# Designing an antibody against a Bauldia barrel domain

The target is a stress responsive A/B barrel domain from Bauldia, possibly part of a larger protein. The binding site spans a helical stretch, the start of the strand after it, and a loop near the N-terminus.

Target sequence: MHTHTVFFWLKDDVDESGSEAFWKGLDLLTREPHVRDRRIGKPAATSRDVVDSTYACAIVLRFDDLSDHDAYQVSDEHQAFLDACLGMISRVQVYDVAETD

The binder is an antibody Fv, with a heavy chain (HC) and a light chain (LC).

Starting design: VH: EVQLVESGGGLVQPGGSLRLSCAASGFTLSSYVMSWVRQAPGKGLEWVSLIIPAGYTSYADSVKGRFIISRDNSKNTLYLQMNSLRAEDTAVYYCARFSVRYGMAVWGQGTTVTVSS VL: DIQLTQSPSFLSASVGDRVTITCRASQGIGRLLAWYQQKPGKAPKLLIYGASSLASGVPSRFSGSGSGTEFKLTISSLQPEDFATYYCQQNDLLSPLTFGQGTRLEIK

Modelled complex:
């Protein structure tokens, strides 16, 4: 199992309409057929110093293996998301986790 | 039959303004990321600006605050408004259709801007 | 911003030679790199996208490779029509788009 976690920060000039388009883009992206399980959310209301709550959106995607993750990365759904939405993003942080057995 | 045609280049004095146009045919301009790229005489390619389908824009640091990319979807036309022009803005200006996956697969033939006293 | 550095900046080679042009990125860009050919007085032409995929109509003697920070364009058997300047470009919209400084290829 491979877990792909992505945090997104949006540009300062993205208004409510742009934010809505971005959330729609994430919904479509995360329905890509190789995605086994998807979670989409915003920062939880937690406040310890080690908690980074500065992002706008997060996704957590699970794949059967790294090869399915790689297929997702080159998919038409992924390409459509990049073209539609990447220009609204100011920062991305990715964590890729290989599950240990 | 996908085509991009630039126009509006010319000679302008430093501090002046000029508006470039890029007429698109064979596709809907507003459905794609559209970009301006320039090339000074004898120099390499320099990205200038882009606009994404949602209308958000991005600029190279060298032009930020002076150039404005825009489009008129009813005319299927991209624009570059260039203000406070400097000698270093002298270049051939290309418009291009961009995609993250494919890069710039469609280019116009360019329009020449000369900034000279 | 992501800087792209091409090497060499200038290359002189004979017809039939194998030539390689390197593009190095100042930070990792995955496979979001394109290669362009530009002949004098003409607009650039896309050769390679996604680091290694050949654009439509591009001869099979051209190939691309690499990921992360180091990328190569290879011409397996140089032809007279390959006299041109070659540019790499990073395509990641998270950063301002950037081109390499170019590699001018001349035929001996």
């Amino acid at each position: 199992m491979h877990t792909h976690t992505v945090f997104f920060w949006l540009k300062d000039d993205v208004d409510e309409s742009g934010s809505e388009a971005f959330w729609k883009g994430l919904d479509l992206l995360t329905r890509e057929p190789h995605v086994r399980d998807r979670r989409i959310g915003k920062p939880a209301a937690t406040s310890r110093d080690v908690v980074d709550s500065t992002y706008a959106c997060a996704i957590v995607l699970r794949f059967d293996d790294l090869s399915d993750h790689d297929a997702y990365q080159v998919s038409d759904e992924h390409q459509a998301f990049l073209d539609a939405c990447l220009g609204m993003i100011s920062r991305v942080q990715v964590y890729d986790v290989a599950e240990t057995d | 039959e996908v085509q991009l045609v630039e126009s509006g280049g010319g000679l302008v004095q430093p501090g002046g303004s000029l508006r470039l146009s890029c007429a698109a045919s064979g596709f809907t301009l507003s459905s794609y990321v559209m970009s301006w790229v320039r090339q000074a005489p004898g120099k390499g390619l320099e990205w200038v600006s882009l606009i994404i389908p949602a209308g958000y824009t991005s600029y190279a640091d060298s032009v930020k605050g002076r150039f404005i990319i825009s489009r008129d979807n009813s005319k299927n036309t991209l624009y570059l408004q260039m203000n406070s022009l400097r000698a270093e803005d002298t270049a051939v200006y290309y418009c291009a259709r961009f995609s993250v996956r494919y890069g710039m697969a469609v280019w116009g033939q360019g329009t020449t801007v000369t900034v000279s006293s | 911003d992501i800087q792209l550095t091409q090497s060499p900046s200038f290359l002189s080679a004979s017809v039939g030679d194998r030539v390689t042009i390197t593009c190095r990125a100042s930070q990792g860009i995955g496979r979001l790199l394109a290669w362009y050919q530009q002949k004098p007085g003409k607009a650039p032409k896309l050769l390679i996208y996604g680091a290694s995929s050949l654009a439509s109509g591009v001869p099979s003697r051209f190939s691309g490779s690499g990921s992360g920070t180091e990328f190569k364009l290879t011409i397996s058997s140089l032809q007279p029509e390959d006299f041109a300047t070659y540019y790499c470009q990073q395509n990641d919209l998270l950063s301002p788009l950037t081109f390499g400084q170019g590699t001018r290829l001349e035929i001996k």

Numbering is sequential along each chain, and residues without HC or LC belong to the target. Each design is compared with the parent, the best design so far. All structures and binding effects here are computed and would need checking by experiment.

## 1. What does histidine in place of LC Leu93 do?

Predicted binding is reduced. In the parent, this CDR-L3 leucine rests against Leu86, a natural pairing of nonpolar side chains. The mutant cannot be placed reliably, but a flat, polar imidazole plausibly suits that surface less well.

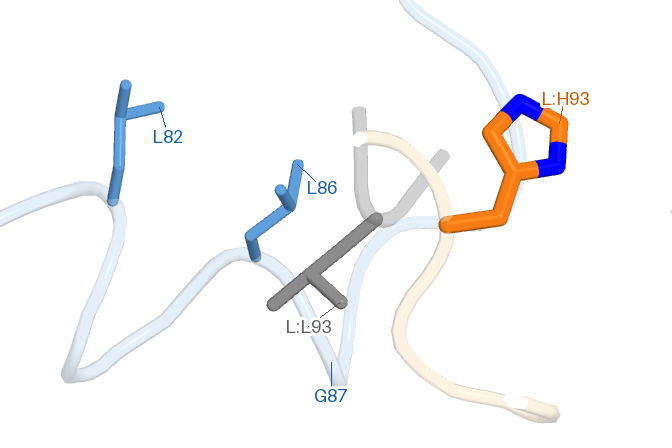
LC Leu93 to histidine near target Leu82, Leu86 and Gly87, with the old side chain gray, the new one orange and target residues blue. In every panel, a dashed line is a polar contact in that particular model; the text counts only contacts that most of the models share.

## 2. What about histidine in place of HC Ser99, with valine in place of LC Leu94?

The pair is predicted to diminish binding sharply, and no dependable pose emerges. In the parent, HC Ser99 in CDR-H3 grazes Gln79 and Asp83, while LC Leu94 in CDR-L3 lies against Leu86, Ile89 and Val92. Histidine may crowd its site, or valine may fall short of the hydrophobic patch.

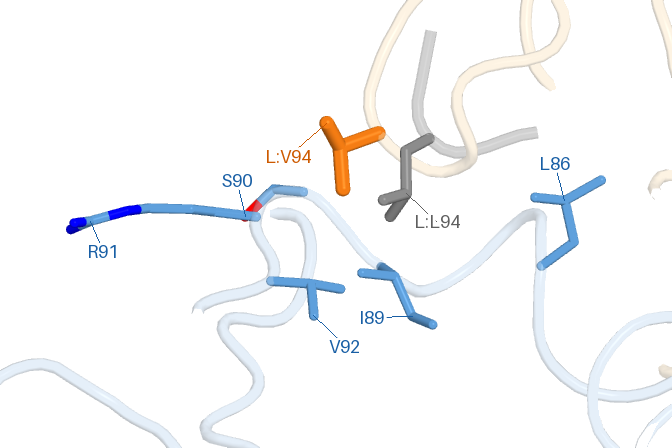
LC Leu94 to valine, with target Leu86, Ile89 and Val92.

## 3. How does tyrosine in place of HC Ile52 fare with tryptophan in place of LC Leu93?

Predicted binding is greatly reduced. The parent's HC Ile52, in CDR-H2, sits against Gly87, and LC Leu93 against Leu86. The new pose is uncertain, though either aromatic could be too bulky so near the helix.

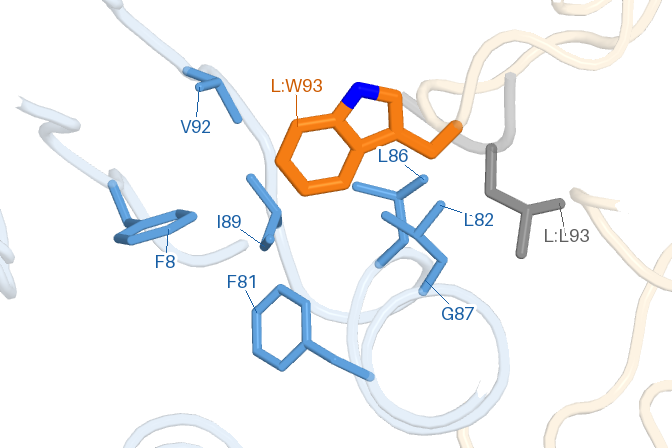
LC Leu93 to tryptophan, overlaid on the parent's pose near target Leu82, Leu86 and Gly87.

## 4. What follows from serine in place of HC Val100 and tyrosine in place of HC Arg101?

These CDR-H3 mutations are predicted to diminish binding greatly, leaving the pose unresolved. In the parent, HC Val100 packs against Leu82 and its backbone hydrogen-bonds to Asp83. HC Arg101 forms a salt bridge with Asp76 and meets Gln79 through packing and a backbone hydrogen bond. Nonpolar surface and charge are lost together, so their effects cannot be separated.

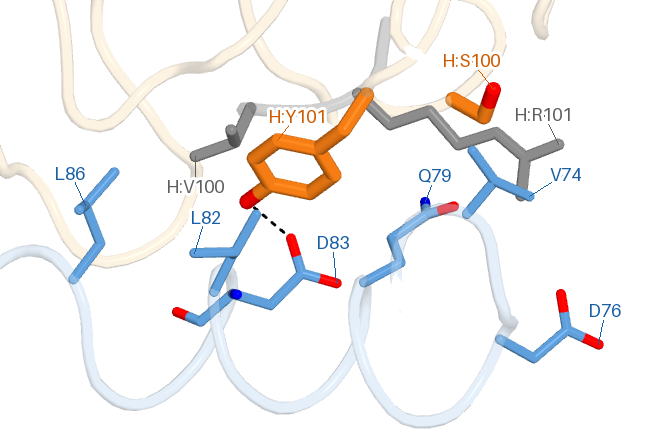
HC Val100 to serine and HC Arg101 to tyrosine, with target Asp76, Gln79, Leu82 and Asp83.

## 5. What happens with alanine in place of HC Val33 and methionine in place of LC Leu94?

Predicted binding is greatly improved, and this design becomes the parent. HC position 33, in CDR-H1, gives up a faint touch on Asp83. LC Met94 keeps leucine's contacts with Leu86, Ile89 and Val92 and adds Arg91, perhaps because its flexible chain reaches farther along the strand.

CDR-H2 also shifts: HC Ile52 trades Gly87 for Met88, and HC Tyr56 leaves Gly18, gains Lys11 and moves its hydrogen bond from Asp15 to Asp13. Neither mutation can take sole credit.

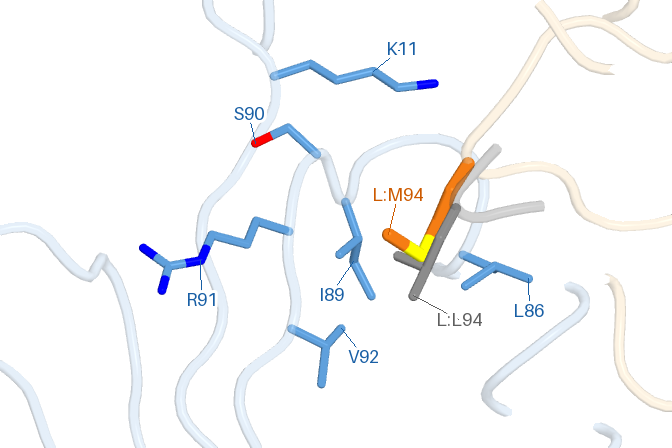
LC Leu94 to methionine, with target Leu86, Ile89, Arg91 and Val92.

## 6. What does serine in place of HC Tyr56 change?

It is predicted to diminish binding severely. Tyrosine covers Lys11, Asp13, Val14, Gly87 and Met88 and hydrogen-bonds to Asp13, whereas serine only brushes Asp13, Val14 and Met88. Lost packing is the likely cause, despite new contacts from HC Ile52 to Gly87 and from the HC Arg101 backbone to Asp83.

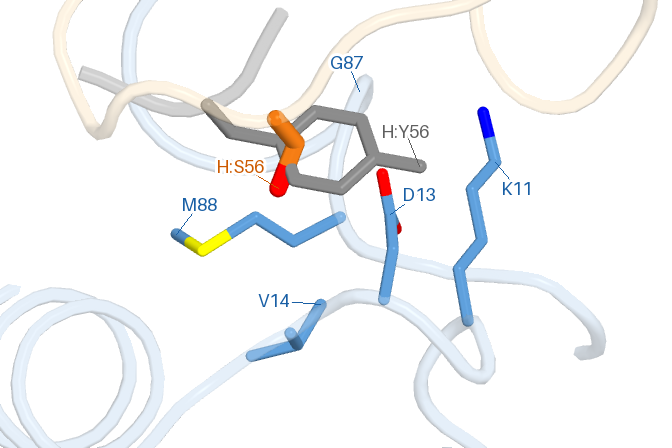
HC Tyr56 to serine, with target Asp13, Val14 and Met88.

## 7. How does aspartate in place of HC Ser99 behave?

Predicted binding is much reduced, with no trustworthy pose. The parent's serine lightly touches Asp83, so aspartate would probably bring two negative charges together.

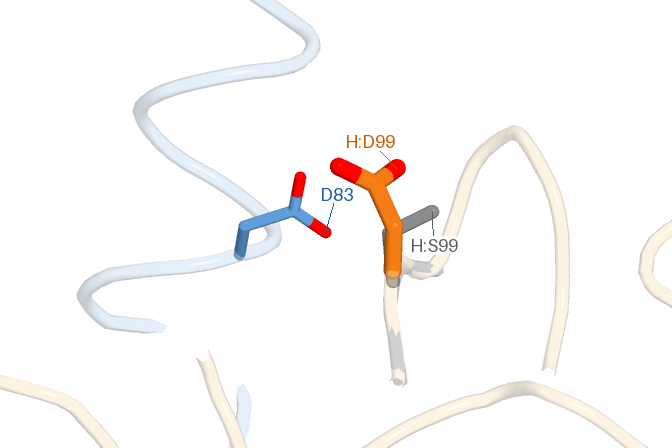
HC Ser99 to aspartate, overlaid on the parent's pose beside target Asp83.

## 8. What is the effect of tyrosine in place of HC Val100?

The mutation is predicted to diminish binding substantially. Valine nestles against Leu82 and Leu86 while its backbone bonds to Asp83. The mutant's placement is doubtful, but a large ring may prevent that close approach.

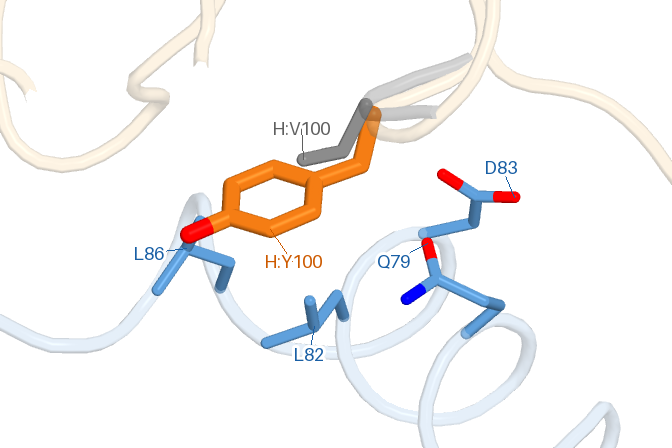
HC Val100 to tyrosine, overlaid on the parent's pose near target Leu82, Asp83 and Leu86.

## 9. What about histidine in place of HC Arg101, with asparagine in place of LC Asp92?

Together they are predicted to boost binding, and both carry forward. Histidine packs against Gln79, as arginine does in this parent, where the Asp76 salt bridge is already absent. LC position 92, in CDR-L3, still only skims Leu86. HC Ser99 gains a hydrogen bond to Asp83, which may explain the benefit, though neither mutation is tested alone.

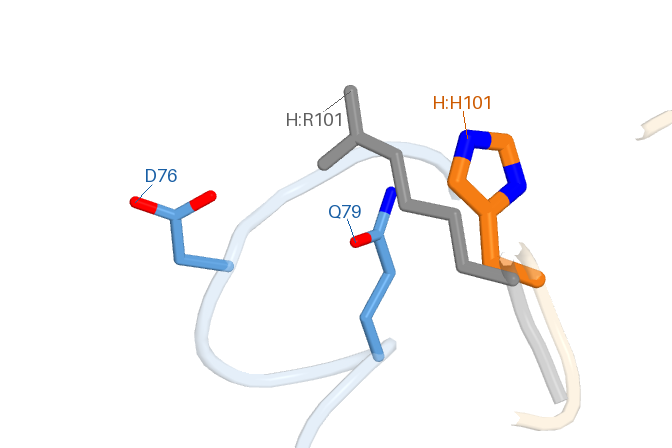
HC Arg101 to histidine, with target Asp76 and Gln79.

## 10. What does serine in place of HC Tyr102 do?

Predicted binding is essentially unchanged, so the parent stays. This CDR-H3 tyrosine just reaches Gln79, and serine makes no lasting contact. The ring apparently contributes little.

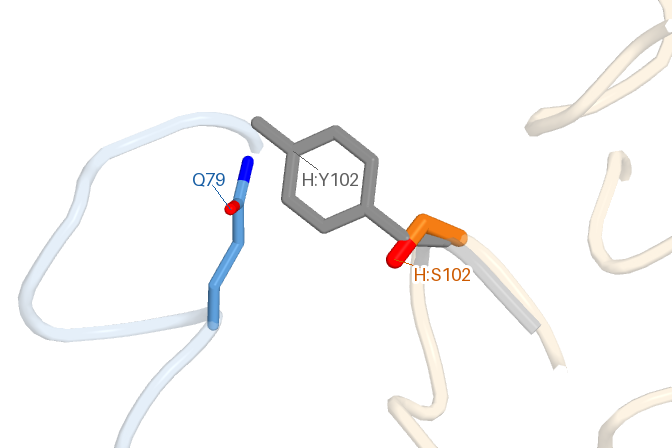
HC Tyr102 to serine, with target Gln79.

## 11. How does methionine in place of HC Ile52 fare with phenylalanine in place of LC Leu93?

Predicted binding is sharply reduced, and the pose becomes unreliable. In the parent, HC Ile52 leans on Met88, while LC Leu93 meets Leu86 and Gly87 and bonds to Lys11 through its backbone. Both replacements are hydrophobic, so shape is the likelier problem, at either position.

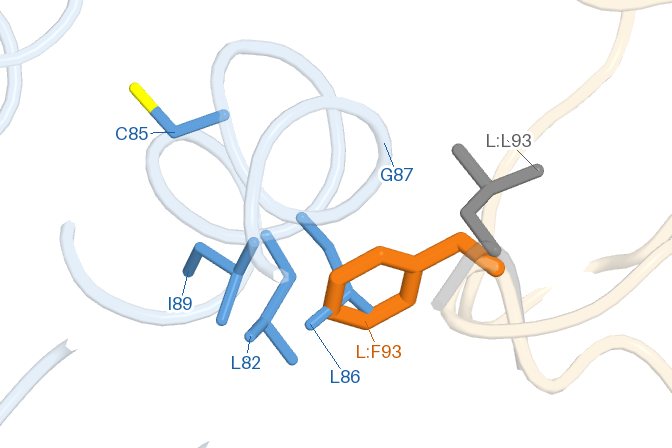
LC Leu93 to phenylalanine, overlaid on the parent's pose near target Leu86 and Gly87.

## 12. What comes of methionine in place of HC Tyr56?

Predicted binding is about the same, and tyrosine is retained. Methionine loses the Asp13 hydrogen bond and the packing on Lys11, Asp13 and Gly87, yet still lies against Val14 and Met88. Set beside the serine result, this suggests that covering those nonpolar residues matters most.

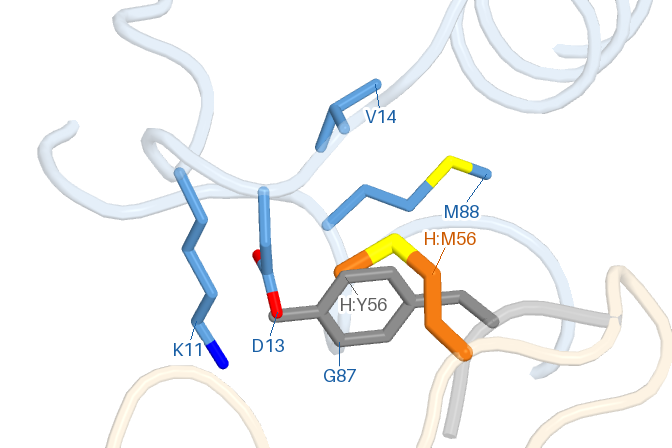
HC Tyr56 to methionine, with target Val14 and Met88.

## 13. What happens with leucine in place of HC Pro53 and tyrosine in place of LC Leu93?

The combination is predicted to diminish binding heavily and gives no credible pose. The parent's HC Pro53 grazes Asp83 and Ala84, and replacing it may reshape CDR-H2. Alternatively, tyrosine may not fit where LC Leu93 meets Leu86 and Gly87.

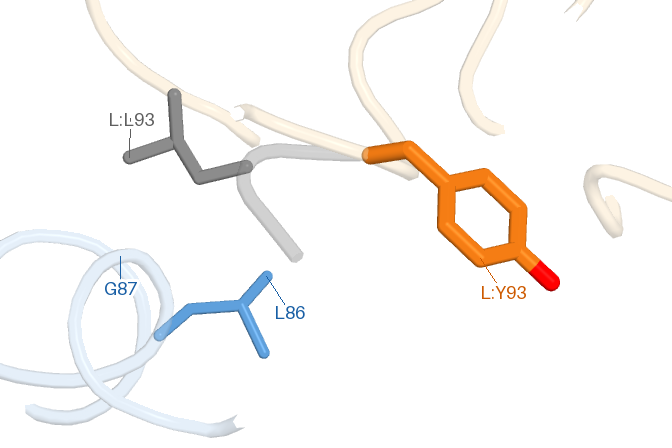
LC Leu93 to tyrosine, overlaid on the parent's pose near target Leu86 and Gly87.

## 14. What does proline in place of LC Leu93 change?

Predicted binding is improved, making this the new parent. Proline preserves the packing on Leu86 and Gly87 and the backbone bond to Lys11. Elsewhere, HC Ile52 adds Gly87 and HC Ala54 meets Met88. A compact residue that stiffens CDR-L3 may let the antibody settle closer.

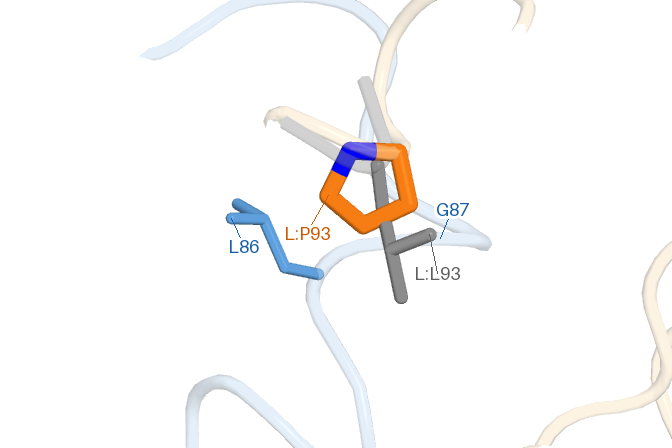
LC Leu93 to proline, with target Leu86 and Gly87.

## 15. How does arginine in place of HC Tyr56 behave?

It is predicted to diminish binding greatly, and its pose is uncertain. Although Asp13 is nearby, a charged side chain probably substitutes poorly for tyrosine over Val14 and Met88, and Lys11 may repel it.

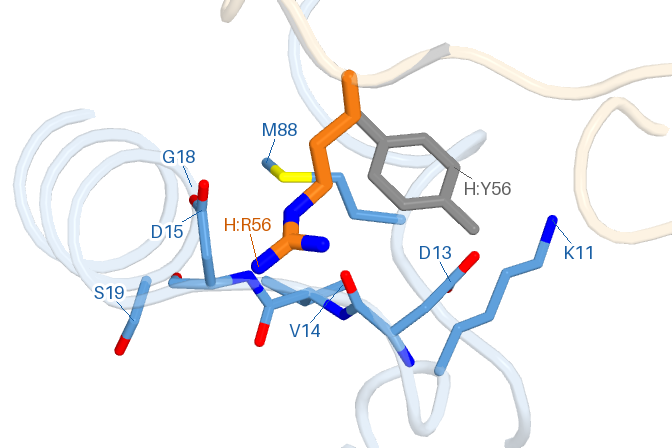
HC Tyr56 to arginine, overlaid on the parent's pose near target Lys11, Asp13, Val14 and Met88.

## 16. What about asparagine in place of HC Tyr56, with threonine in place of HC Ser99?

Predicted binding is far reduced, without a convincing pose. Small, polar asparagine may leave Val14 and Met88 uncovered, while threonine's extra methyl could disturb serine's hydrogen bond to Asp83. Either could be responsible.

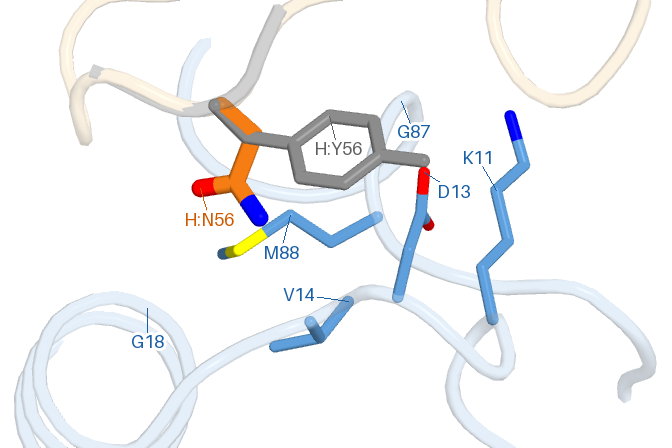
HC Tyr56 to asparagine, overlaid on the parent's pose near target Asp13, Val14 and Met88.

## What this target wants from a binder

Design 14 is the best overall, with a confidently modelled interface and predicted binding far above the start. It carries the mutations to HC Ala33, HC His101, LC Asn92, LC Pro93 and LC Met94.

Final design: VH: EVQLVESGGGLVQPGGSLRLSCAASGFTLSSYAMSWVRQAPGKGLEWVSLIIPAGYTSYADSVKGRFIISRDNSKNTLYLQMNSLRAEDTAVYYCARFSVHYGMAVWGQGTTVTVSS VL: DIQLTQSPSFLSASVGDRVTITCRASQGIGRLLAWYQQKPGKAPKLLIYGASSLASGVPSRFSGSGSGTEFKLTISSLQPEDFATYYCQQNNPMSPLTFGQGTRLEIK

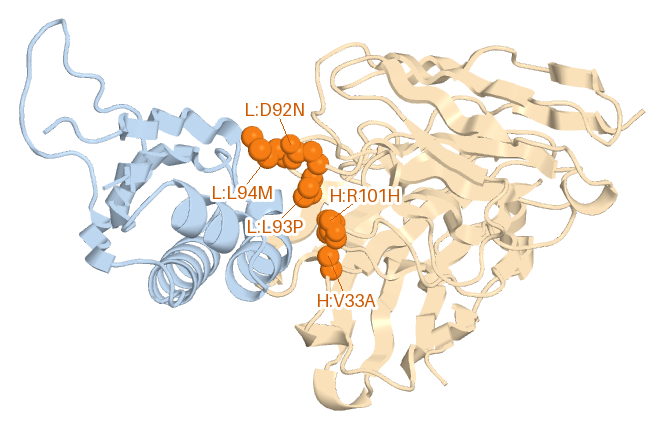
The final complex, with the target pale blue, the binder pale orange and side chains that differ from the start as orange spheres.

The predictions favor nonpolar side chains shaped to the surface around Leu86. That means compact proline at LC 93, valine at HC 100 against Leu82 and Leu86, and flexible methionine at LC 94 reaching toward Val92. HC 56 needs a sizeable hydrophobic residue, tyrosine or methionine, over Val14 and Met88, with HC Ile52 alongside.

Hydrogen bonds complete the modelled interface: HC Ser99 and the HC Val100 backbone engage Asp83, and the CDR-L3 backbone engages Lys11. Histidine serves at HC 101, and HC 102 tolerates serine.

The predictions argue against aromatics at LC 93 or HC 100, small polar residues or arginine at HC 56, and negative charge or added bulk at HC 99. Several of these cautions rest partly on paired mutations and uncertain poses, so they remain provisional.